A phenylalanine, the first of two in a row on one helix, marked the binding site on the target, a response regulator receiver from Desulfovibrionaceae. Facing it was a three-helix minibinder of 72 residues.

Target sequence: MAGKRFLIVDDDQRFAELVALTLSRYADCVVSLGGGDAVLQFQHHLRKNEPFDAVIMDIEMPGMTGHEVVARMRETEKSNGINPLHAFKLIMLTAHKDVKNISSSFFRGGADAFIPKEQTSEKLVSELKKINLI

Starting binder sequence: MSREERKERREERDFEILLDLFKVMVQARKEGLTDREIFEKVLRVYLERGGGKDELVLEFFRENERDARELE

Co-folded model of the target and the binder:
């Protein structure tokens, strides 16, 4: 096993589980169906010294915004002394063509990839290989 | 083709342009460019590729201009 751990954040349970299954041969995948739960899972795993190597996130979720979720995760790493070279990689998935989300994902969130959800089955694995996660 | 169908196809084309520009932005960050340098490079790349009339792409640059002011 590669020893990689991914957090998948999407309020669509069927979709999130499909992503986890697709990636299961490459990483230990944890699914979260909401932003608040995602922050708690991220913090919990970091405290157990089991940090996530990547977060695969739908920015469009009810409740806590994707921007706030990412900000809390980045702050958690910083306050725990995580070396920026080992910070989690951020992959954004979206079903909506929203230019503010693209801009915010890059400049505020530090996204490493942005993939339309309808292209996930086609591109997810190849994009993760391009950024050396798998 | 209806007017709504033509608009939707145009928006899809614009969005694909943005996805290509996103890849340029990620590469520029890996090269150590600052956010301002990335904005300037991506705008230059867009114009060199014959851009300038793609409404969603223009909206993207407007949003980034506002965000750049907040960072200064």
């Amino acid at each position: 096993m590669a020893g990689k751990r991914f957090l998948i954040v999407d309020d669509d349970q069927r979709f999130a589980e499909l992503v986890a299954l697709t990636l299961s041969r490459y990483a230990d995948c944890v699914v979260s169906l909401g932003g608040g739960d995602a922050v708690l899972q991220f913090q919990h795993h970091l405290r157990k010294n089991e940090p996530f190597d990547a977060v695969i996130m739908d920015i469009e979720m009810p409740g806590m915004t994707g921007h706030e979720v990412v900000a809390r995760m980045r702050e958690t790493e910083k306050s725990n002394g995580i070396n920026p070279l080992h910070a989690f990689k951020l992959i954004m998935l979206t079903a909506h063509k929203d230019v503010k989300n693209i801009s915010s994902s890059f400049f505020r969130g530090g996204a490493d990839a942005f993939i339309p959800k309808e292209q996930t089955s086609e591109k997810l694995v190849s994009e993760l290989k391009k950024i050396n996660l798998i | 083709m209806s007017r709504e169908e033509r608009k939707e196809r145009r928006e899809e084309r614009d969005f694909e342009i943005l996805l290509d520009l996103f890849k340029v932005m990620v590469q520029a960050r890996k090269e150590g460019l600052t956010d301002r340098e990335i904005f300037e490079k991506v705008l230059r790349v867009y114009l060199e590729r014959g851009g300038g009339k793609d409404e969603l792409v223009l909206e993207f640059f407007r949003e980034n201009e506002r965000d750049a002011r907040e960072l200064e």

All structures and binding changes described here were predicted by computation, not observed in experiments.

That phenylalanine, the target's Phe106, was surrounded by the binder's Phe22, Met25, Val26 and Arg29 from helix 1 and Ile38 from helix 2. Binder helix 3 lay along the target's Val99, Ser103 and Phe107. Each round mutated the best design so far, called the parent. Below, residues numbered up to 72 belong to the binder and higher numbers to the target.

In round 1, the M25V variant was built from the starting design and was predicted to be the weaker binder. Met25 had rested against the target's Phe106 and Phe107, whereas the variant could not be placed reliably. The shorter, branched valine probably could not reach both rings.

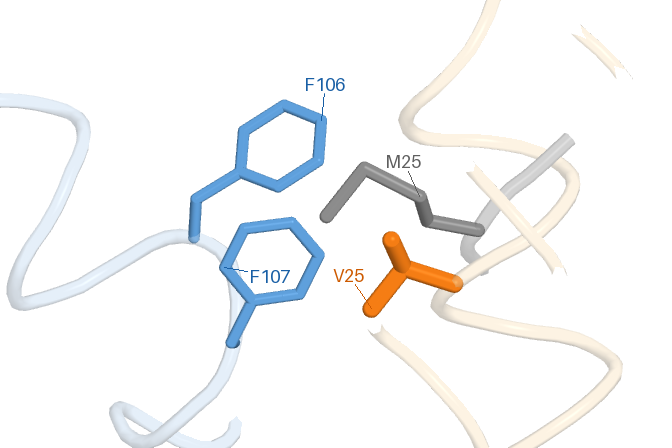
M25V beside the target's Phe106 and Phe107, with the old side chain in gray, the new one in orange and target residues in blue. In every panel, a dashed line is a polar contact in that particular model; the description keeps to bonds found in a majority of the models.

In round 2, V26P seemed to leave predicted affinity far lower. Val26 had touched the target's Phe106 and Asp112, and no dependable arrangement emerged with proline. Lacking a backbone amide hydrogen, proline likely distorted helix 1 at the center of the site.

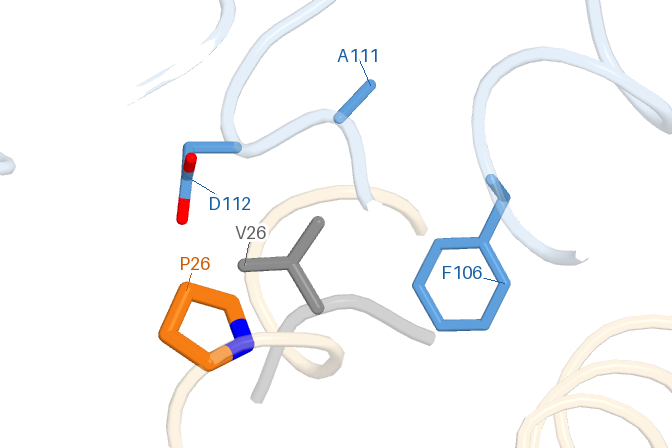
V26P laid onto the parent's pose, near the target's Phe106, Ala111 and Asp112.

For E16L, in round 3, the computed verdict was steady binding. Glu16 on helix 1 had hydrogen-bonded to the target's Gln119. Leucine found no lasting partner, and the binder's Glu12 also left Lys97, suggesting that these contacts contributed little. The parent was retained.

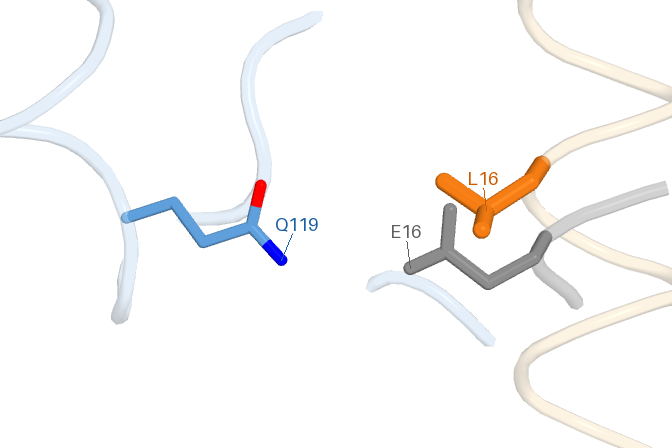
E16L beside the target's Gln119.

Relative to the parent, F22R+E59M in round 4 was predicted to bind far worse. Phe22 had nestled among the target's Ile102, Phe106, Ala111, Ala113 and Phe114, while Glu59 on helix 3 touched Val99. The variant's placement was uncertain. Burying a charge in that nonpolar pocket was the likelier cause, although the mutations were not separated.

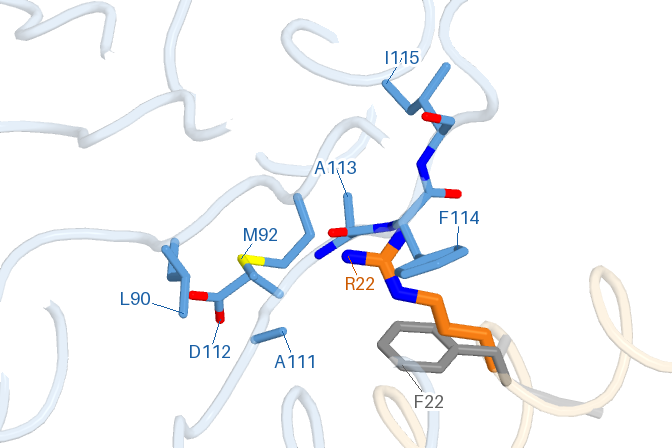
F22R laid onto the parent's pose, with target residues including Ala111, Ala113 and Phe114.

Carrying R29Q, the modelled complex of round 5 appeared less stable than the parent's. Arg29 had lain against the target's Phe106 and Gly110 and hydrogen-bonded to the backbone of both, as well as that of Ala111. Glutamine's contacts could not be established, but its shorter, neutral side chain presumably could not reproduce this network.

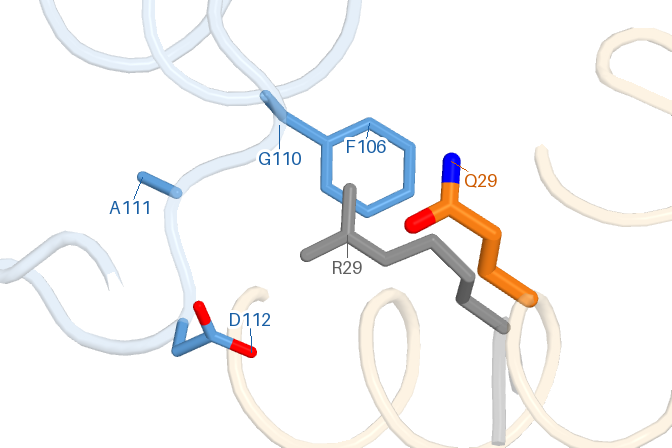
R29Q beside the target's Phe106, Gly110, Ala111 and Asp112.

In the calculations for round 6, D67I appeared to boost binding. Asp67 on helix 3 had only grazed the target's Ser103, whereas isoleucine packed against Ser103 and Ser104. It plausibly covered this surface without the cost of stripping water from a carboxylate. Elsewhere, the binder's Glu12 left Lys97 and its Arg66 approached the similarly charged Arg108. This variant became the parent.

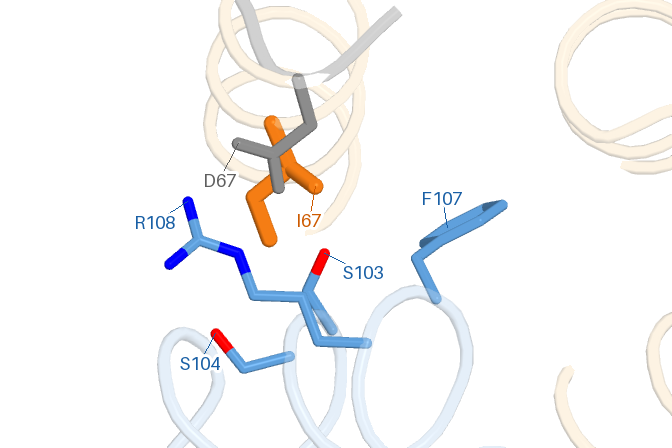
D67I beside the target's Ser103, Ser104, Phe107 and Arg108.

The K23Y variant of round 7 was predicted to be neither stronger nor weaker than its parent. Lys23 on helix 1 had formed a salt bridge with the target's Glu127 while sitting near the positive Lys130. Tyrosine leaned on Lys130 instead, so losing an attraction may have been offset by losing a repulsion. The mutation was not kept.

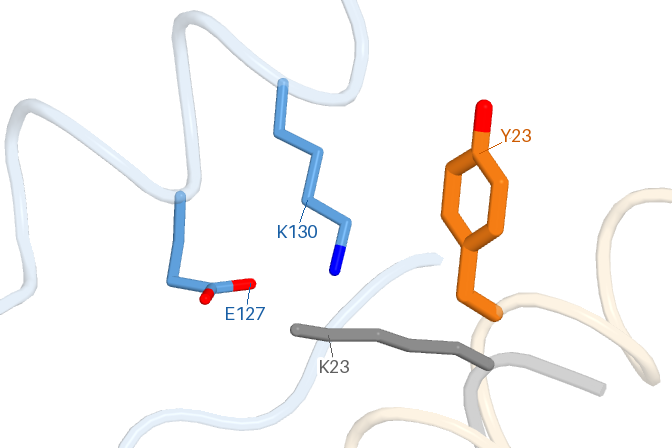
K23Y beside the target's Glu127 and Lys130.

In round 8, F22W+R29L seemed to leave computed affinity far lower, and no trustworthy geometry was obtained. Tryptophan may have been too large for the pocket between the target's Ile102, Phe106 and Phe114, and leucine could not donate Arg29's hydrogen bonds. Either could have accounted for the decline.

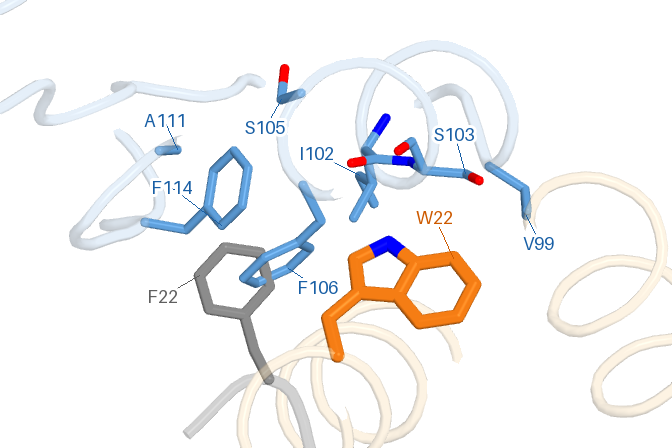
F22W among target residues including Ile102, Phe106 and Phe114.

For F60S, in round 9, the computed verdict was greatly worsened binding. Phe60 on helix 3 had covered the target's Val99, Ile102 and Ser103. The variant had no clear binding mode, but small, polar serine would probably have left this largely nonpolar patch bare.

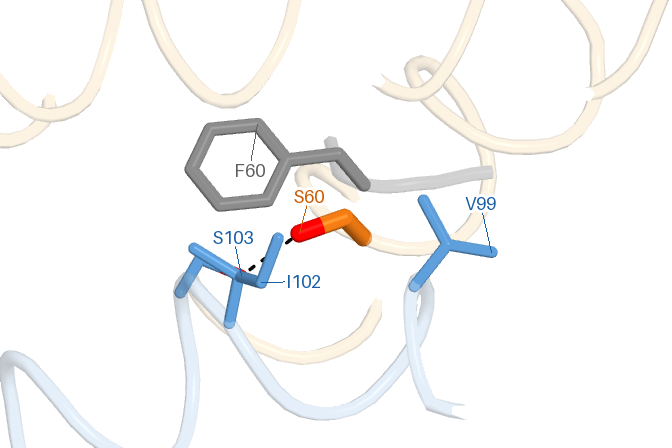
F60S beside the target's Val99, Ile102 and Ser103.

Relative to the parent, R29W+R66D in round 10 was expected to bind far worse. Aspartate at position 66 on helix 3 could in principle have relieved repulsion from the target's Arg108, but the complex was too uncertain to show this. Losing Arg29's bonds to the target backbone was a plausible cause, consistent with R29Q, though neither mutation was tested alone.

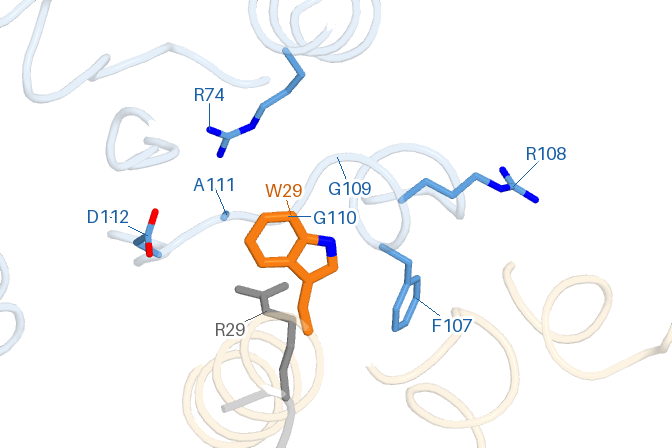
R29W with target residues including Phe107, Gly110, Ala111 and Asp112.

Carrying E12T+L71M, the modelled complex of round 11 appeared as stable as the parent's. Both before and after, position 12 on helix 1 merely brushed the target's Lys97, as position 71 on helix 3 did Phe107. Little seemed to be at stake in either contact, and the parent stood.

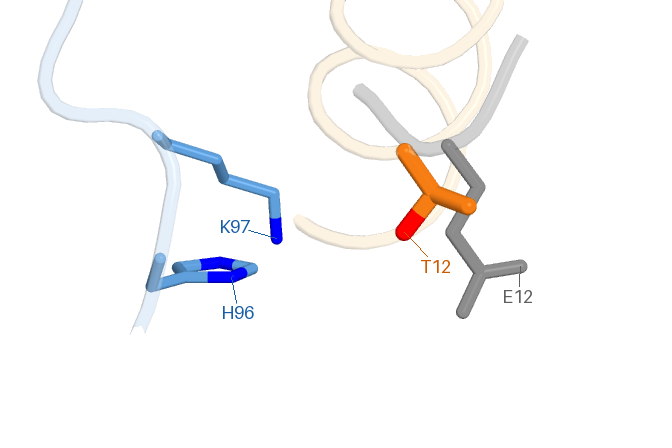
E12T beside the target's His96 and Lys97.

In the calculations for round 12, E63W appeared to compromise binding severely. Glu63 on helix 3 had rested on the target's Lys100 and Ser103, and tryptophan's position could not be settled. Its bulky ring may have crowded the target helix, while also removing a negative charge suited to the nearby lysine.

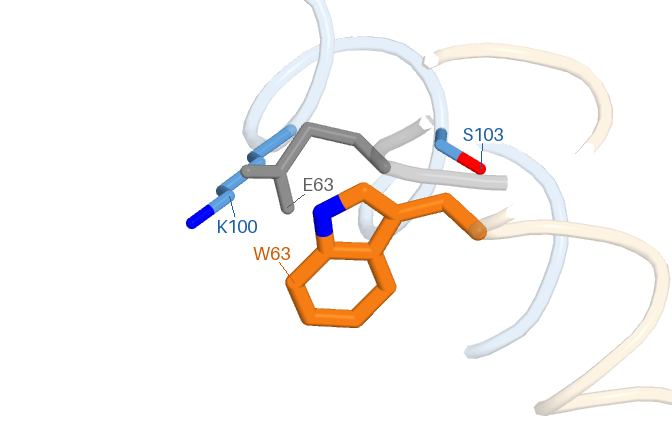
E63W beside the target's Lys100 and Ser103.

Built from the same parent, the M25F variant of round 13 was predicted to be much the weaker binder. No reliable arrangement replaced methionine's contacts with the target's Phe106 and Phe107. Since both a smaller and a bulkier hydrophobic residue had fared worse, the position seemed to need methionine's slender, flexible reach.

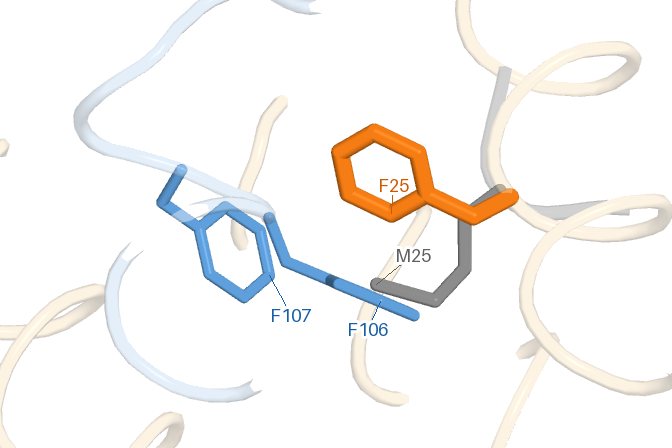
M25F beside the target's Phe106 and Phe107.

In round 14, F60V seemed to leave predicted affinity far lower. Like the serine variant, it could not be positioned with any certainty. Nonpolar character alone was apparently insufficient, and spanning the target's Val99, Ile102 and Ser103 probably required the breadth of the ring.

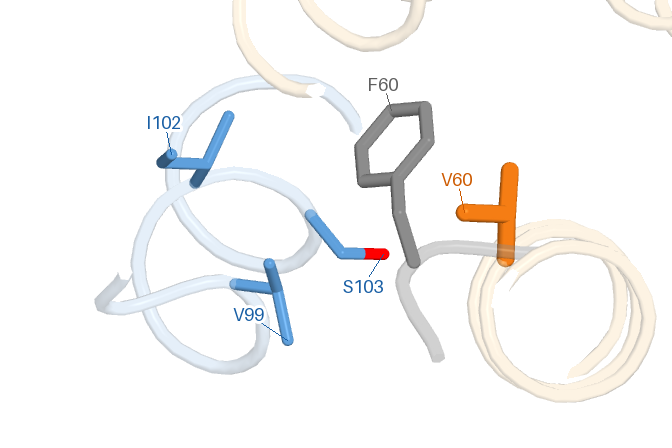
F60V laid onto the parent's pose, near the target's Val99, Ile102 and Ser103.

For F22L+V42A, in round 15, the computed verdict was greatly improved binding. Leu22 kept phenylalanine's contacts with the target's Ile102 and Phe114 but gave up Phe106 and Ala113. Position 42 on helix 2 had no persistent target contact as either residue. Meanwhile, the binder's Phe15 moved from Lys97 to Thr94 and Ala95, its Leu56 reached His96, and its Arg66 drew away from Arg108. Smaller side chains may have let the helices settle more favorably on the target, but neither mutation could be credited alone. Both were carried forward.

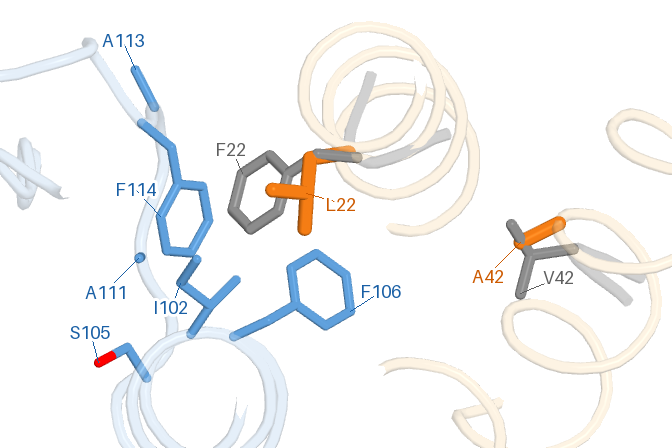
F22L+V42A with target residues including Ile102, Phe106, Ala113 and Phe114.

Relative to this new parent, E12R in round 16 was predicted to bind about the same. Glu12 had no regular partner by then, whereas arginine formed a salt bridge with the target's Glu118. Water competes well for charges at the edge of an interface, which may explain why the bridge added so little. It was not retained.

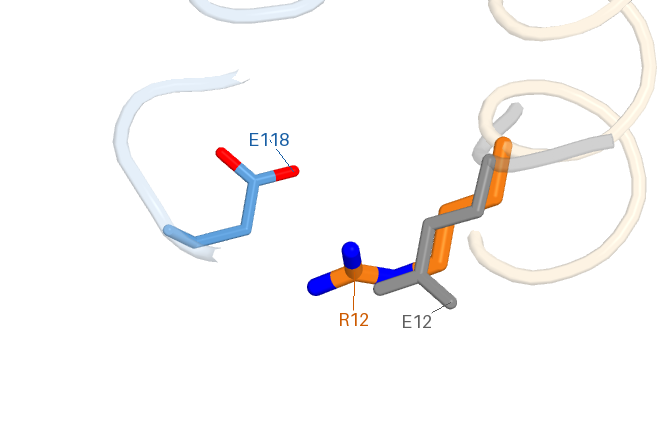
E12R beside the target's Glu118.

Carrying V26N, the modelled complex of round 17 appeared less stable than the parent's. Asparagine kept valine's contact with the target's Phe106 but lost that with Asp112. A polar amide was probably a poorer neighbor for the aromatic ring than valine's methyl groups, and Val26 stayed.

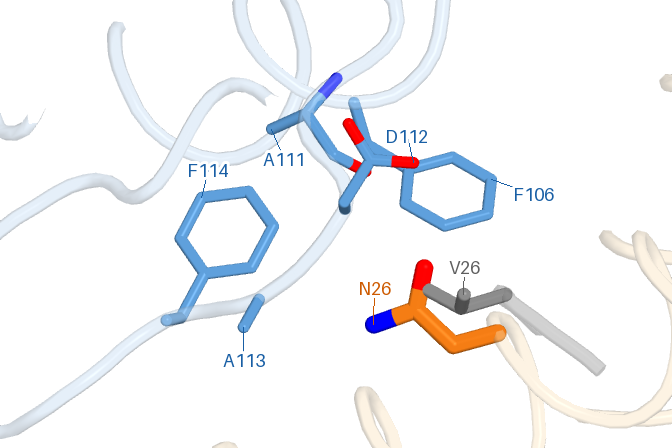
V26N with target residues including Phe106 and Asp112.

In the calculations for round 18, F39V appeared to boost binding. Phe39 on helix 2 had made no sustained contact with the target, yet the smaller valine packed against Phe107. The binder's Ile67 and Leu71 also closed on that ring, and its Leu18 gained a contact with Ile102 as Phe60 lost one. Removing bulk may have opened a better seat for Phe107 between helices 2 and 3. This variant became the parent.

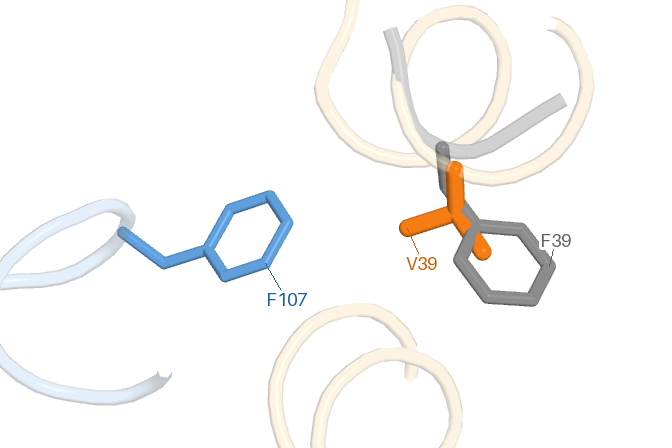
F39V beside the target's Phe107.

In round 19, the N64V+I67D variant was predicted to be a weaker binder than its parent. On helix 3, Val64 still touched the target's Phe107 but lacked asparagine's hydrogen bond to Ser103. Asp67 supplied a bond to that serine, at the expense of isoleucine's packing on Ser103, Ser104 and Phe107. The salt bridge from the binder's Glu70 to Arg108 also disappeared. Round 6 suggested that losing Ile67 mattered, but the share due to N64V remained unknown.

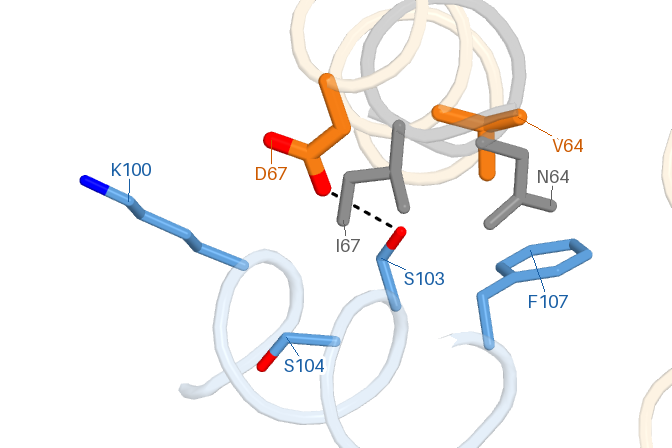
N64V+I67D beside the target's Lys100, Ser103, Ser104 and Phe107.

The best design was therefore that of round 18, which carried F22L+F39V+V42A+D67I and was predicted to bind far better than the start, with a confidently modelled interface.

Final binder sequence: MSREERKERREERDFEILLDLLKVMVQARKEGLTDREIVEKALRVYLERGGGKDELVLEFFRENERIARELE

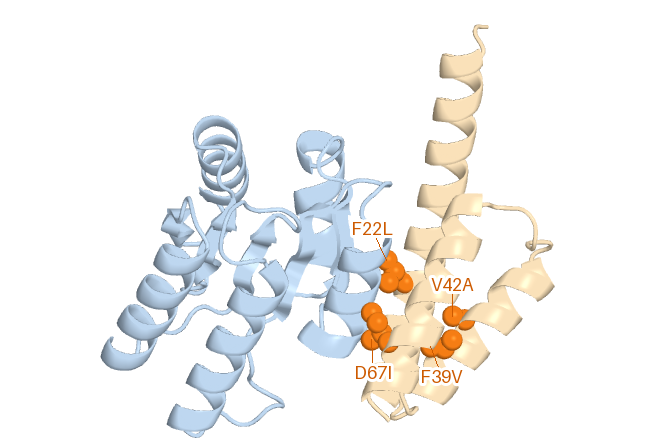
The whole final complex, with the target in pale blue, the binder in pale orange and the side chains that differ from the start as orange spheres.

Taken together, the predictions favored a binder that enclosed the target's Phe106 and Phe107 with nonpolar side chains of well-matched size. On helix 1, this meant leucine at 22 (tested only with alanine at 42), flexible methionine at 25 and valine at 26, with arginine at 29 bonding to the target backbone. Around Phe107, they favored a compact valine at 39 and isoleucine over aspartate at 67. Along the target's Val99 to Ser103, the preferred design kept a broad phenylalanine at 60, glutamate at 63 and a hydrogen-bonding asparagine at 64.

The substitutions tried at binder positions 12, 16, 23 and 71 made little computed difference. The predictions disfavored proline or asparagine at 26, valine or phenylalanine at 25, small residues at 60, tryptophan at 63 and every tested replacement of Arg29. Arginine and tryptophan at 22 also looked best avoided, although each was seen only alongside a second mutation.